Student: The target is U6 snRNA-associated Sm-like protein LSm7 from Chromadorea: MPGEKDDSTRKKKESIVDLSRFIDKKIRVKFQGGREAAGVLKGYDALLNLVLDNAIEYLRDPDDPHKLTNDTRQLGLIVARGTAITVVAPNDGIE

The starting nanobody, numbered sequentially like the target, is: EVQLVESGGGLVQAGGSLRLSCVASGITIGNKAMAWYRQPPGNERDWVATIYGDSTIYADSVKGRFTVSRDNAKNTLYLQMNSLEPEDTATYYCWDYKNRIWGQGTLVTVSS

Backbone model:
Amino acid sequence: MPGEKDDSTRKKKESIVDLSRFIDKKIRVKFQGGREAAGVLKGYDALLNLVLDNAIEYLRDPDDPHKLTNDTRQLGLIVARGTAITVVAPNDGIE
Amino acid sequence: EVQLVESGGGLVQAGGSLRLSCVASGITIGNKAMAWYRQPPGNERDWVATIYGDSTIYADSVKGRFTVSRDNAKNTLYLQMNSLEPEDTATYYCWDYKNRIWGQGTLVTVSS
């Protein structure tokens, strides 16, 4: 079978957000507006709303709101809305 | 002062059912985000389910067996637990996402 099939784009789009592999793993989430959080992925729905446990928020530089700092805020259990999320990645994979 | 009080726990045989209640005071539950947690004996707490507006999300271990609902007239969140298994034995807590609080919990014991 050569390369990828004609349906590969559809299957890749579904696997781009294959959250089942990240269940019970710490992930990093970027939101519209540039906010970032990390937490343990406990669950999700078809709209990609995420339940994150032990979540923390990475705080922004007051002089440059595009720049994150080393400061964090504990959030505990949160629901991250799928419509507000721009990036989901393993926590280890974010610089 | 915001308080959450869980009740409805008890001893039940495997395969049985229970309905847990979480009565809120000091806030109106409405369509706010709420959750159920559980802590098995000697283990870390574990998320069970979340309700937000009309949407619900369940942990894989309870999907199809547990249902979250609410009754805004009674300011109460419910967890209907069906087809209970011994692994469901835990103290169950409700959680308010906005105020980040939970109650004292209600113990569920599922016997073989």

Tutor: All structures and binding effects here are predictions, and none has been measured.

Student: The first variant combines I57F in the binder's CDR2 with W95F and Y97W in CDR3. I57 rests on target Y44, D45 and N49, W95 on L77, and Y97 on L77, I78 and V79. What happens?

Tutor: Predicted affinity is lower. No reliable binding mode emerges, so the three edits cannot be judged separately.

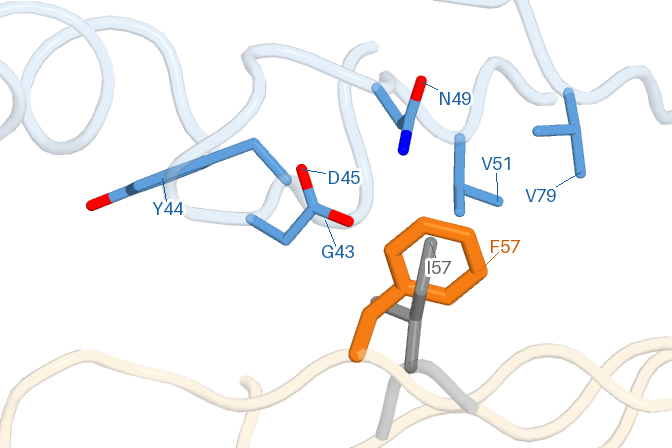
I57F near target Y44, D45 and N49, with the old side chain gray, the new one orange and target residues blue. The close-ups each come from a single predicted structure, whose polar contacts are dashed; some don't hold up in repeat predictions, and the text doesn't count them.

Student: What about Y52R, I57F and R100P? Binder Y52 packs against and hydrogen-bonds to target R81, while R100 lies on target L75.

Tutor: These are expected to hurt, and the binder's placement becomes uncertain. Arginine might repel R81, and proline might constrain CDR3.

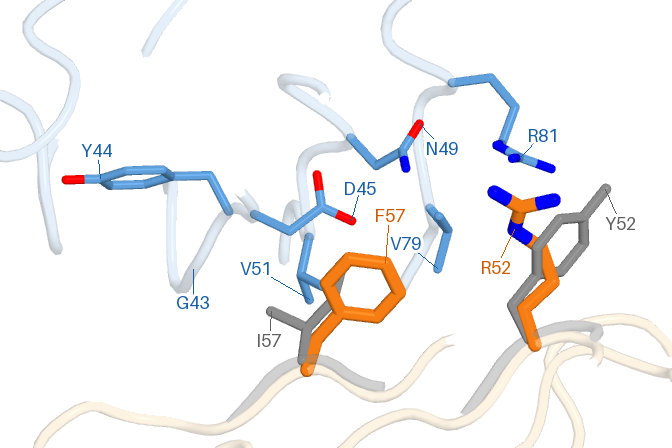
I57F and Y52R overlaid on the parent's pose, near target Y44 and R81.

Student: And Y52Q, I57L and R100G, at those same sites?

Tutor: That set is predicted to be damaging, with no dependable pose. Losing the ring against R81 is one possible cause.

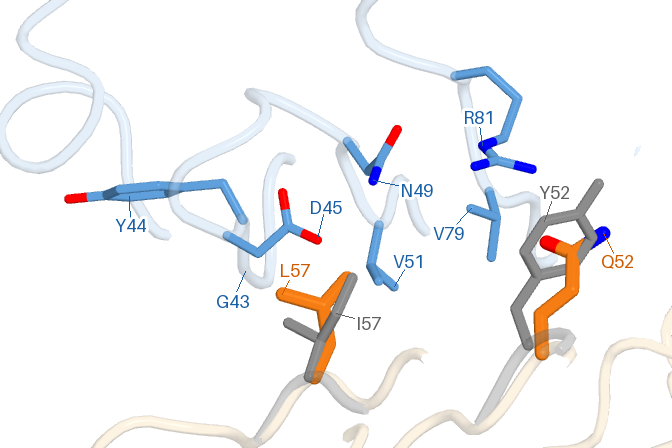
I57L and Y52Q overlaid on the parent's pose, near target N49 and R81.

Student: Neither S55 in CDR2 nor K98 in CDR3 touches the target steadily. How do S55M and K98D fare?

Tutor: The pair is expected to reduce affinity. The complex is too uncertain to show why.

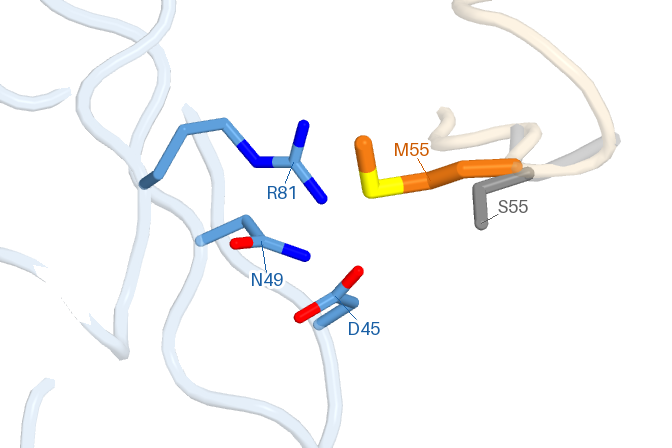
S55M overlaid on the parent's pose, near target D45, N49 and R81.

Student: And K98D alone?

Tutor: It is predicted to be advantageous, and this variant becomes the parent. D98 makes no steady contact, but binder R100 gains a hydrogen bond to the backbone of target L77, and binder W102 settles against L77. The charge reversal may act indirectly, through the loop. The comparison also implicates S55M in the previous loss, at least in that setting.

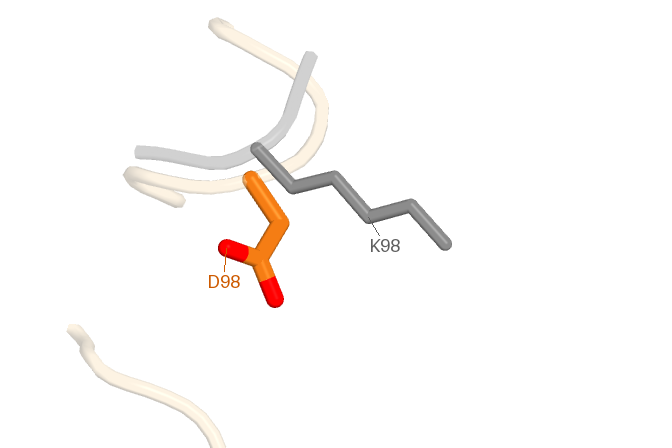
K98D, with no target residue close enough to draw.

Student: Next come A33V, Y52Q and I57Y. A33 in CDR1 grazes target V79, Y52 holds R81, and I57 covers G43, Y44, D45 and N49.

Tutor: Predicted affinity is far lower, and no convincing complex forms. Extra bulk at 33 or 57 could crowd the interface, though neither edit is isolated.

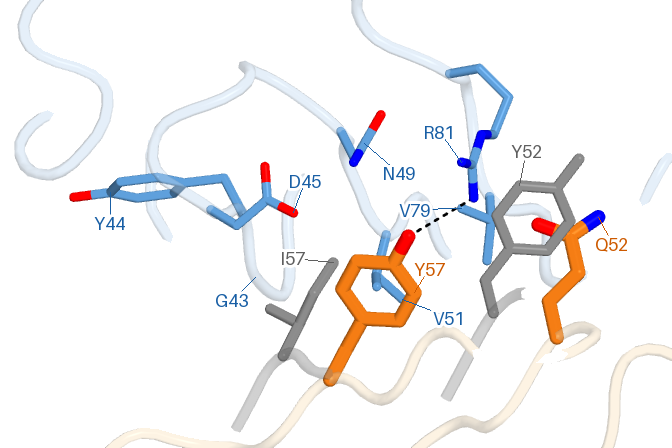
I57Y and Y52Q near target G43, Y44, N49 and R81.

Student: What of T50V, Y52L and S55G in CDR2? T50 sits on target V51, Y52 on R81, and S55 just brushes D45 and N49.

Tutor: Together they are predicted to be harmful. The binder shifts: V50 stays on V51, L52 moves to Y44, D45 and V51, and G55 has no steady partner. Framework W47 trades target G43 for L77, but binder Y37 loses its hydrogen bond to D53, and binder D46 its salt bridge to K42. The new packing may not repay those polar losses.

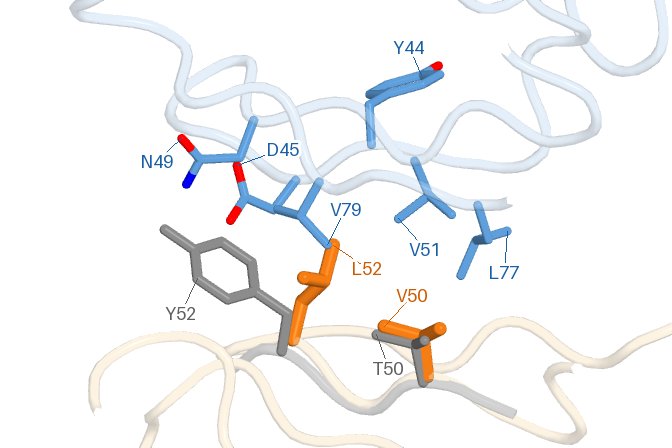
Y52L and T50V near target Y44, D45 and V51, with the parent overlaid on the new pose.

Student: Then A33N, I57L and Y97R? A33 skims target V79, I57 spans G43 to D45 and N49, and Y97 lies along L77 to V79.

Tutor: They are expected to hurt badly, leaving no trustworthy pose. Polar and charged groups may be hard to bury against V79.

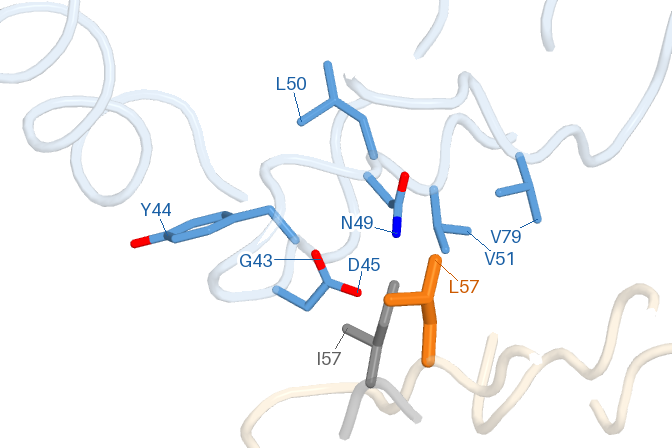
I57L near target G43, Y44, D45 and N49.

Student: Suppose we take Y52K and S55R, replacing the partner of target R81 and the serine skirting D45 and N49?

Tutor: A large drop in affinity is predicted, and the binding mode is unresolved. Although D45 is acidic, added positive charge near R81 may be unfavorable.

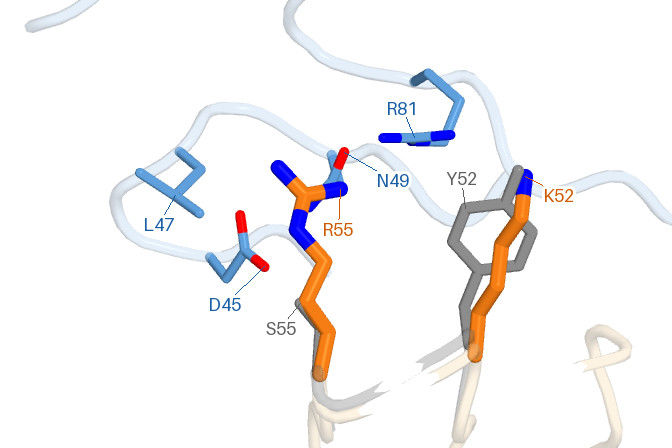
Y52K and S55R overlaid on the parent's pose, near target D45, N49 and R81.

Student: How about T50V alone, where the threonine contacts target V51?

Tutor: It is predicted to be very damaging, with no well-defined complex. Valine is nearly the same shape, so the hydroxyl may matter, perhaps within the binder itself. The earlier, milder loss with T50V suggests that its neighbors can partly compensate, but the contacts don't explain the effect.

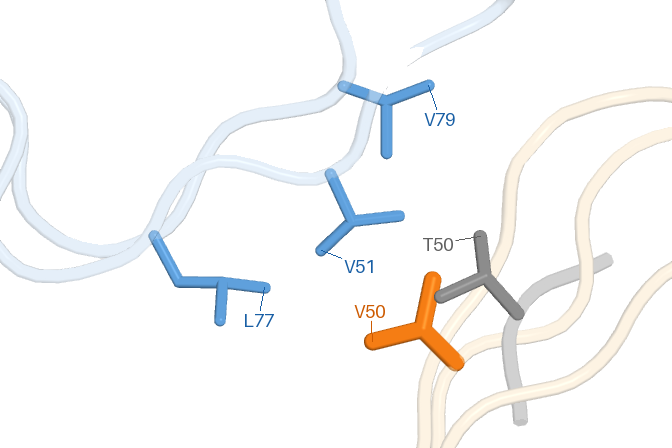
T50V near target V51, L77 and V79.

Student: Next are Y52L and Y97Q, replacing the tyrosines on target R81 and on L77 to V79.

Tutor: These are expected to enhance affinity, and both carry forward. L52 packs against V79 and R81, while Q97 touches I78 and hydrogen-bonds to the backbone of V79. An amide can pair with a strand's exposed backbone, which may suit this spot better than a ring. Binder T50 also reaches V79, W47 reaches L77 and Y37 packs against D53, although the D46 salt bridge and R100's backbone hydrogen bonds disappear. Credit belongs to the pair.

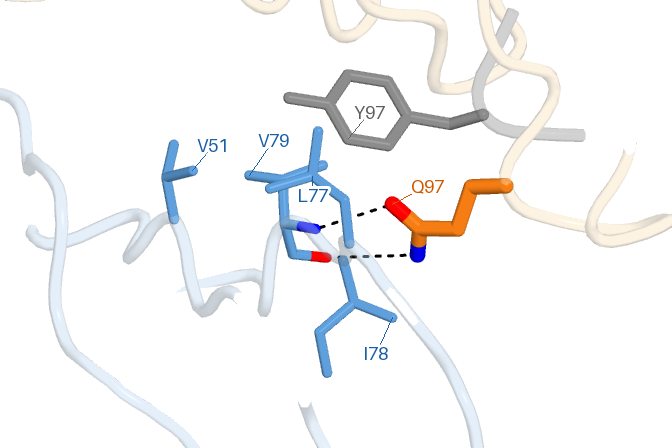
Y97Q near target L77, I78 and V79.

Student: What about G30S, S55M and I57V? G30 in CDR1 has no steady contact, S55 grazes target D45, L47 and N49, and I57 covers G43 to D45, N49 and V51.

Tutor: Predicted affinity is higher, making this the new parent. The pose shifts, with M55 spreading over Y44, D45, N49 and V51, and V57 lying on K42, G43 and V51. S30 has no steady partner. The backbone of binder N31 hydrogen-bonds to R81, A33 packs on V79 and L52 on N49, while Y37 lets go of D53 and L77.

Methionine now occupies much of I57's former patch. The shorter valine may make room for it, which could explain why S55M was predicted to hurt alongside isoleucine, though the parent has changed in other ways too.

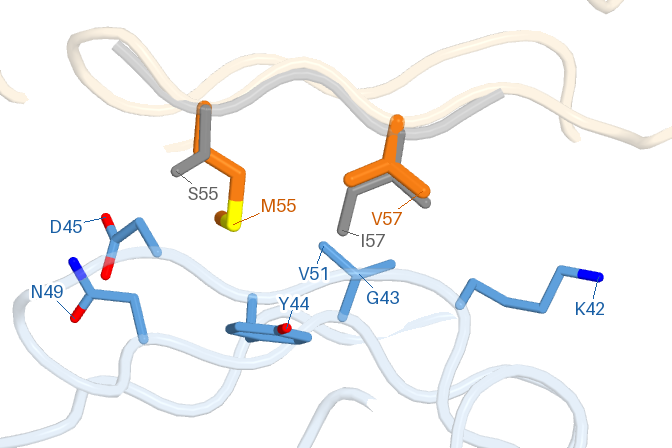
I57V and S55M near target K42, Y44, N49 and V51, with the previous parent overlaid on the new pose.

Student: And A33S with V57Y? A33 rests against target V79, and V57 against K42, G43 and V51.

Tutor: That is expected to reduce affinity sharply, and no credible pose remains. Tyrosine may be too large beside M55, or serine too polar for V79.

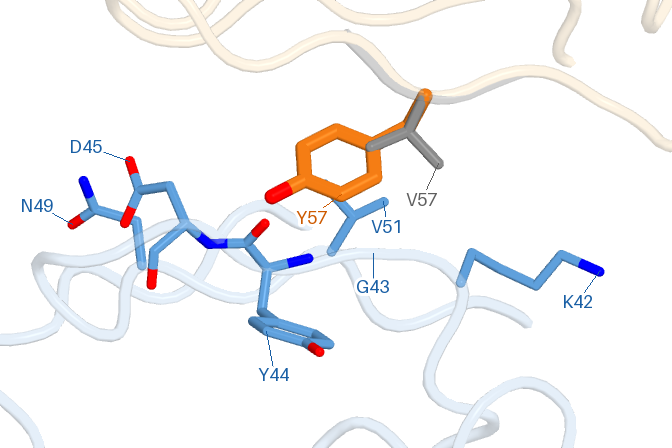
V57Y overlaid on the parent's pose, near target K42, G43 and V51.

Student: What does Q97Y do alone? The glutamine packs on target I78 and V79 and bonds to the V79 backbone.

Tutor: Predicted affinity falls steeply. Tyrosine still touches V79 but loses I78 and the hydrogen bond. Binder N31 also loses R81, M55 loses N49, and G43 passes from V57 to M55. This single edit suggests that glutamine anchors the present pose.

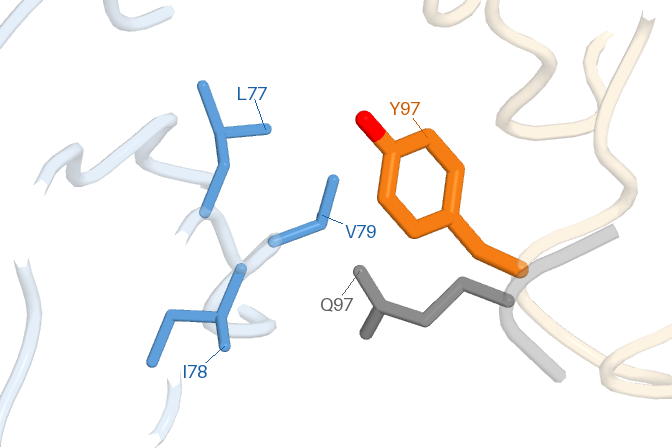
Q97Y near target L77, I78 and V79.

Student: And Q97Y together with M55S, where the methionine covers target Y44, D45, N49 and V51?

Tutor: The combination is predicted to be strongly harmful, and the binder has no clear placement. Both the backbone bond and methionine's packing are presumably lost, but Q97Y is already so costly that the share of M55S is unclear.

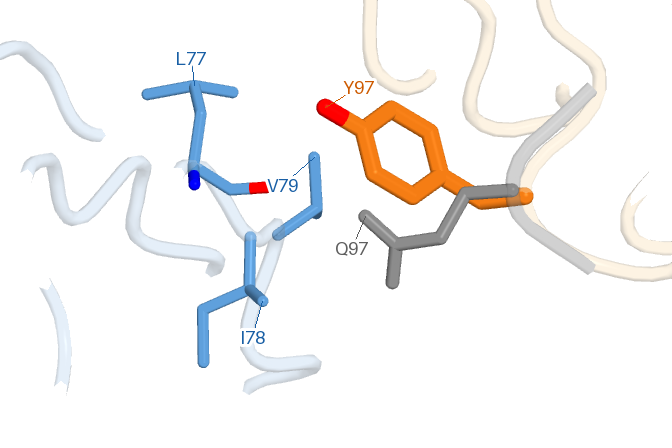
Q97Y overlaid on the parent's pose, near target L77, I78 and V79.

Student: What about N31R, L52R and D98T? The N31 backbone bonds to target R81, L52 touches N49, and D98 now forms a salt bridge with R81.

Tutor: They are expected to hurt greatly, with no pose to rely on. Removing the acid and adding arginines around R81 plausibly turns attraction into repulsion.

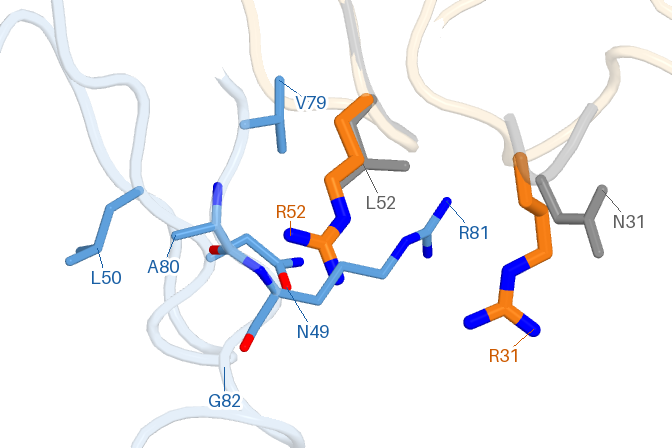
L52R and N31R overlaid on the parent's pose, near target N49, V79 and R81.

Student: Which design comes out best overall?

Tutor: The one carrying G30S, Y52L, S55M, I57V, Y97Q and K98D, with a confidently modelled interface and far higher predicted affinity than the start: EVQLVESGGGLVQAGGSLRLSCVASGITISNKAMAWYRQPPGNERDWVATILGDMTVYADSVKGRFTVSRDNAKNTLYLQMNSLEPEDTATYYCWDQDNRIWGQGTLVTVSS

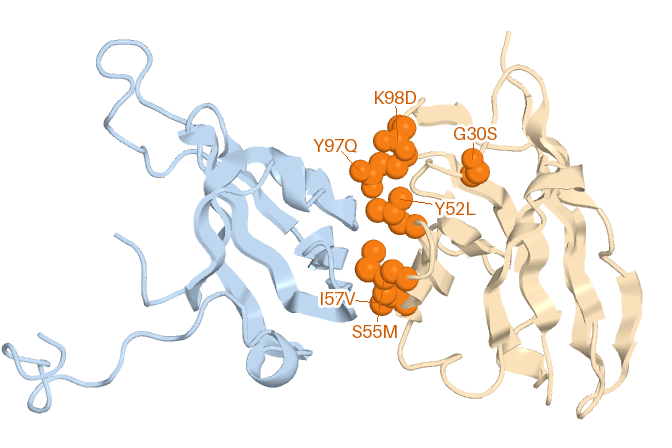
The final complex, with the target pale blue, the binder pale orange and the changed side chains as orange spheres.

Student: So what does this target want from a binder?

Tutor: The predictions favor glutamine at binder position 97, bonding to the target's V79 backbone, with a small A33 packed against V79. Target R81 is served by an acid at 98 and the backbone of N31. The surface from target K42 to V51 suits aliphatic side chains: leucine at 52, and flexible methionine at 55 paired with short valine at 57. In the framework, W47 lies on K42 and L77, and D60 forms a salt bridge with K42 despite sitting near the like-charged D24.

They also favor keeping T50 and not restoring tyrosine at 97. Aromatic rings at 57 and positive charge near R81 look worth avoiding too, though that evidence comes mostly from combined edits.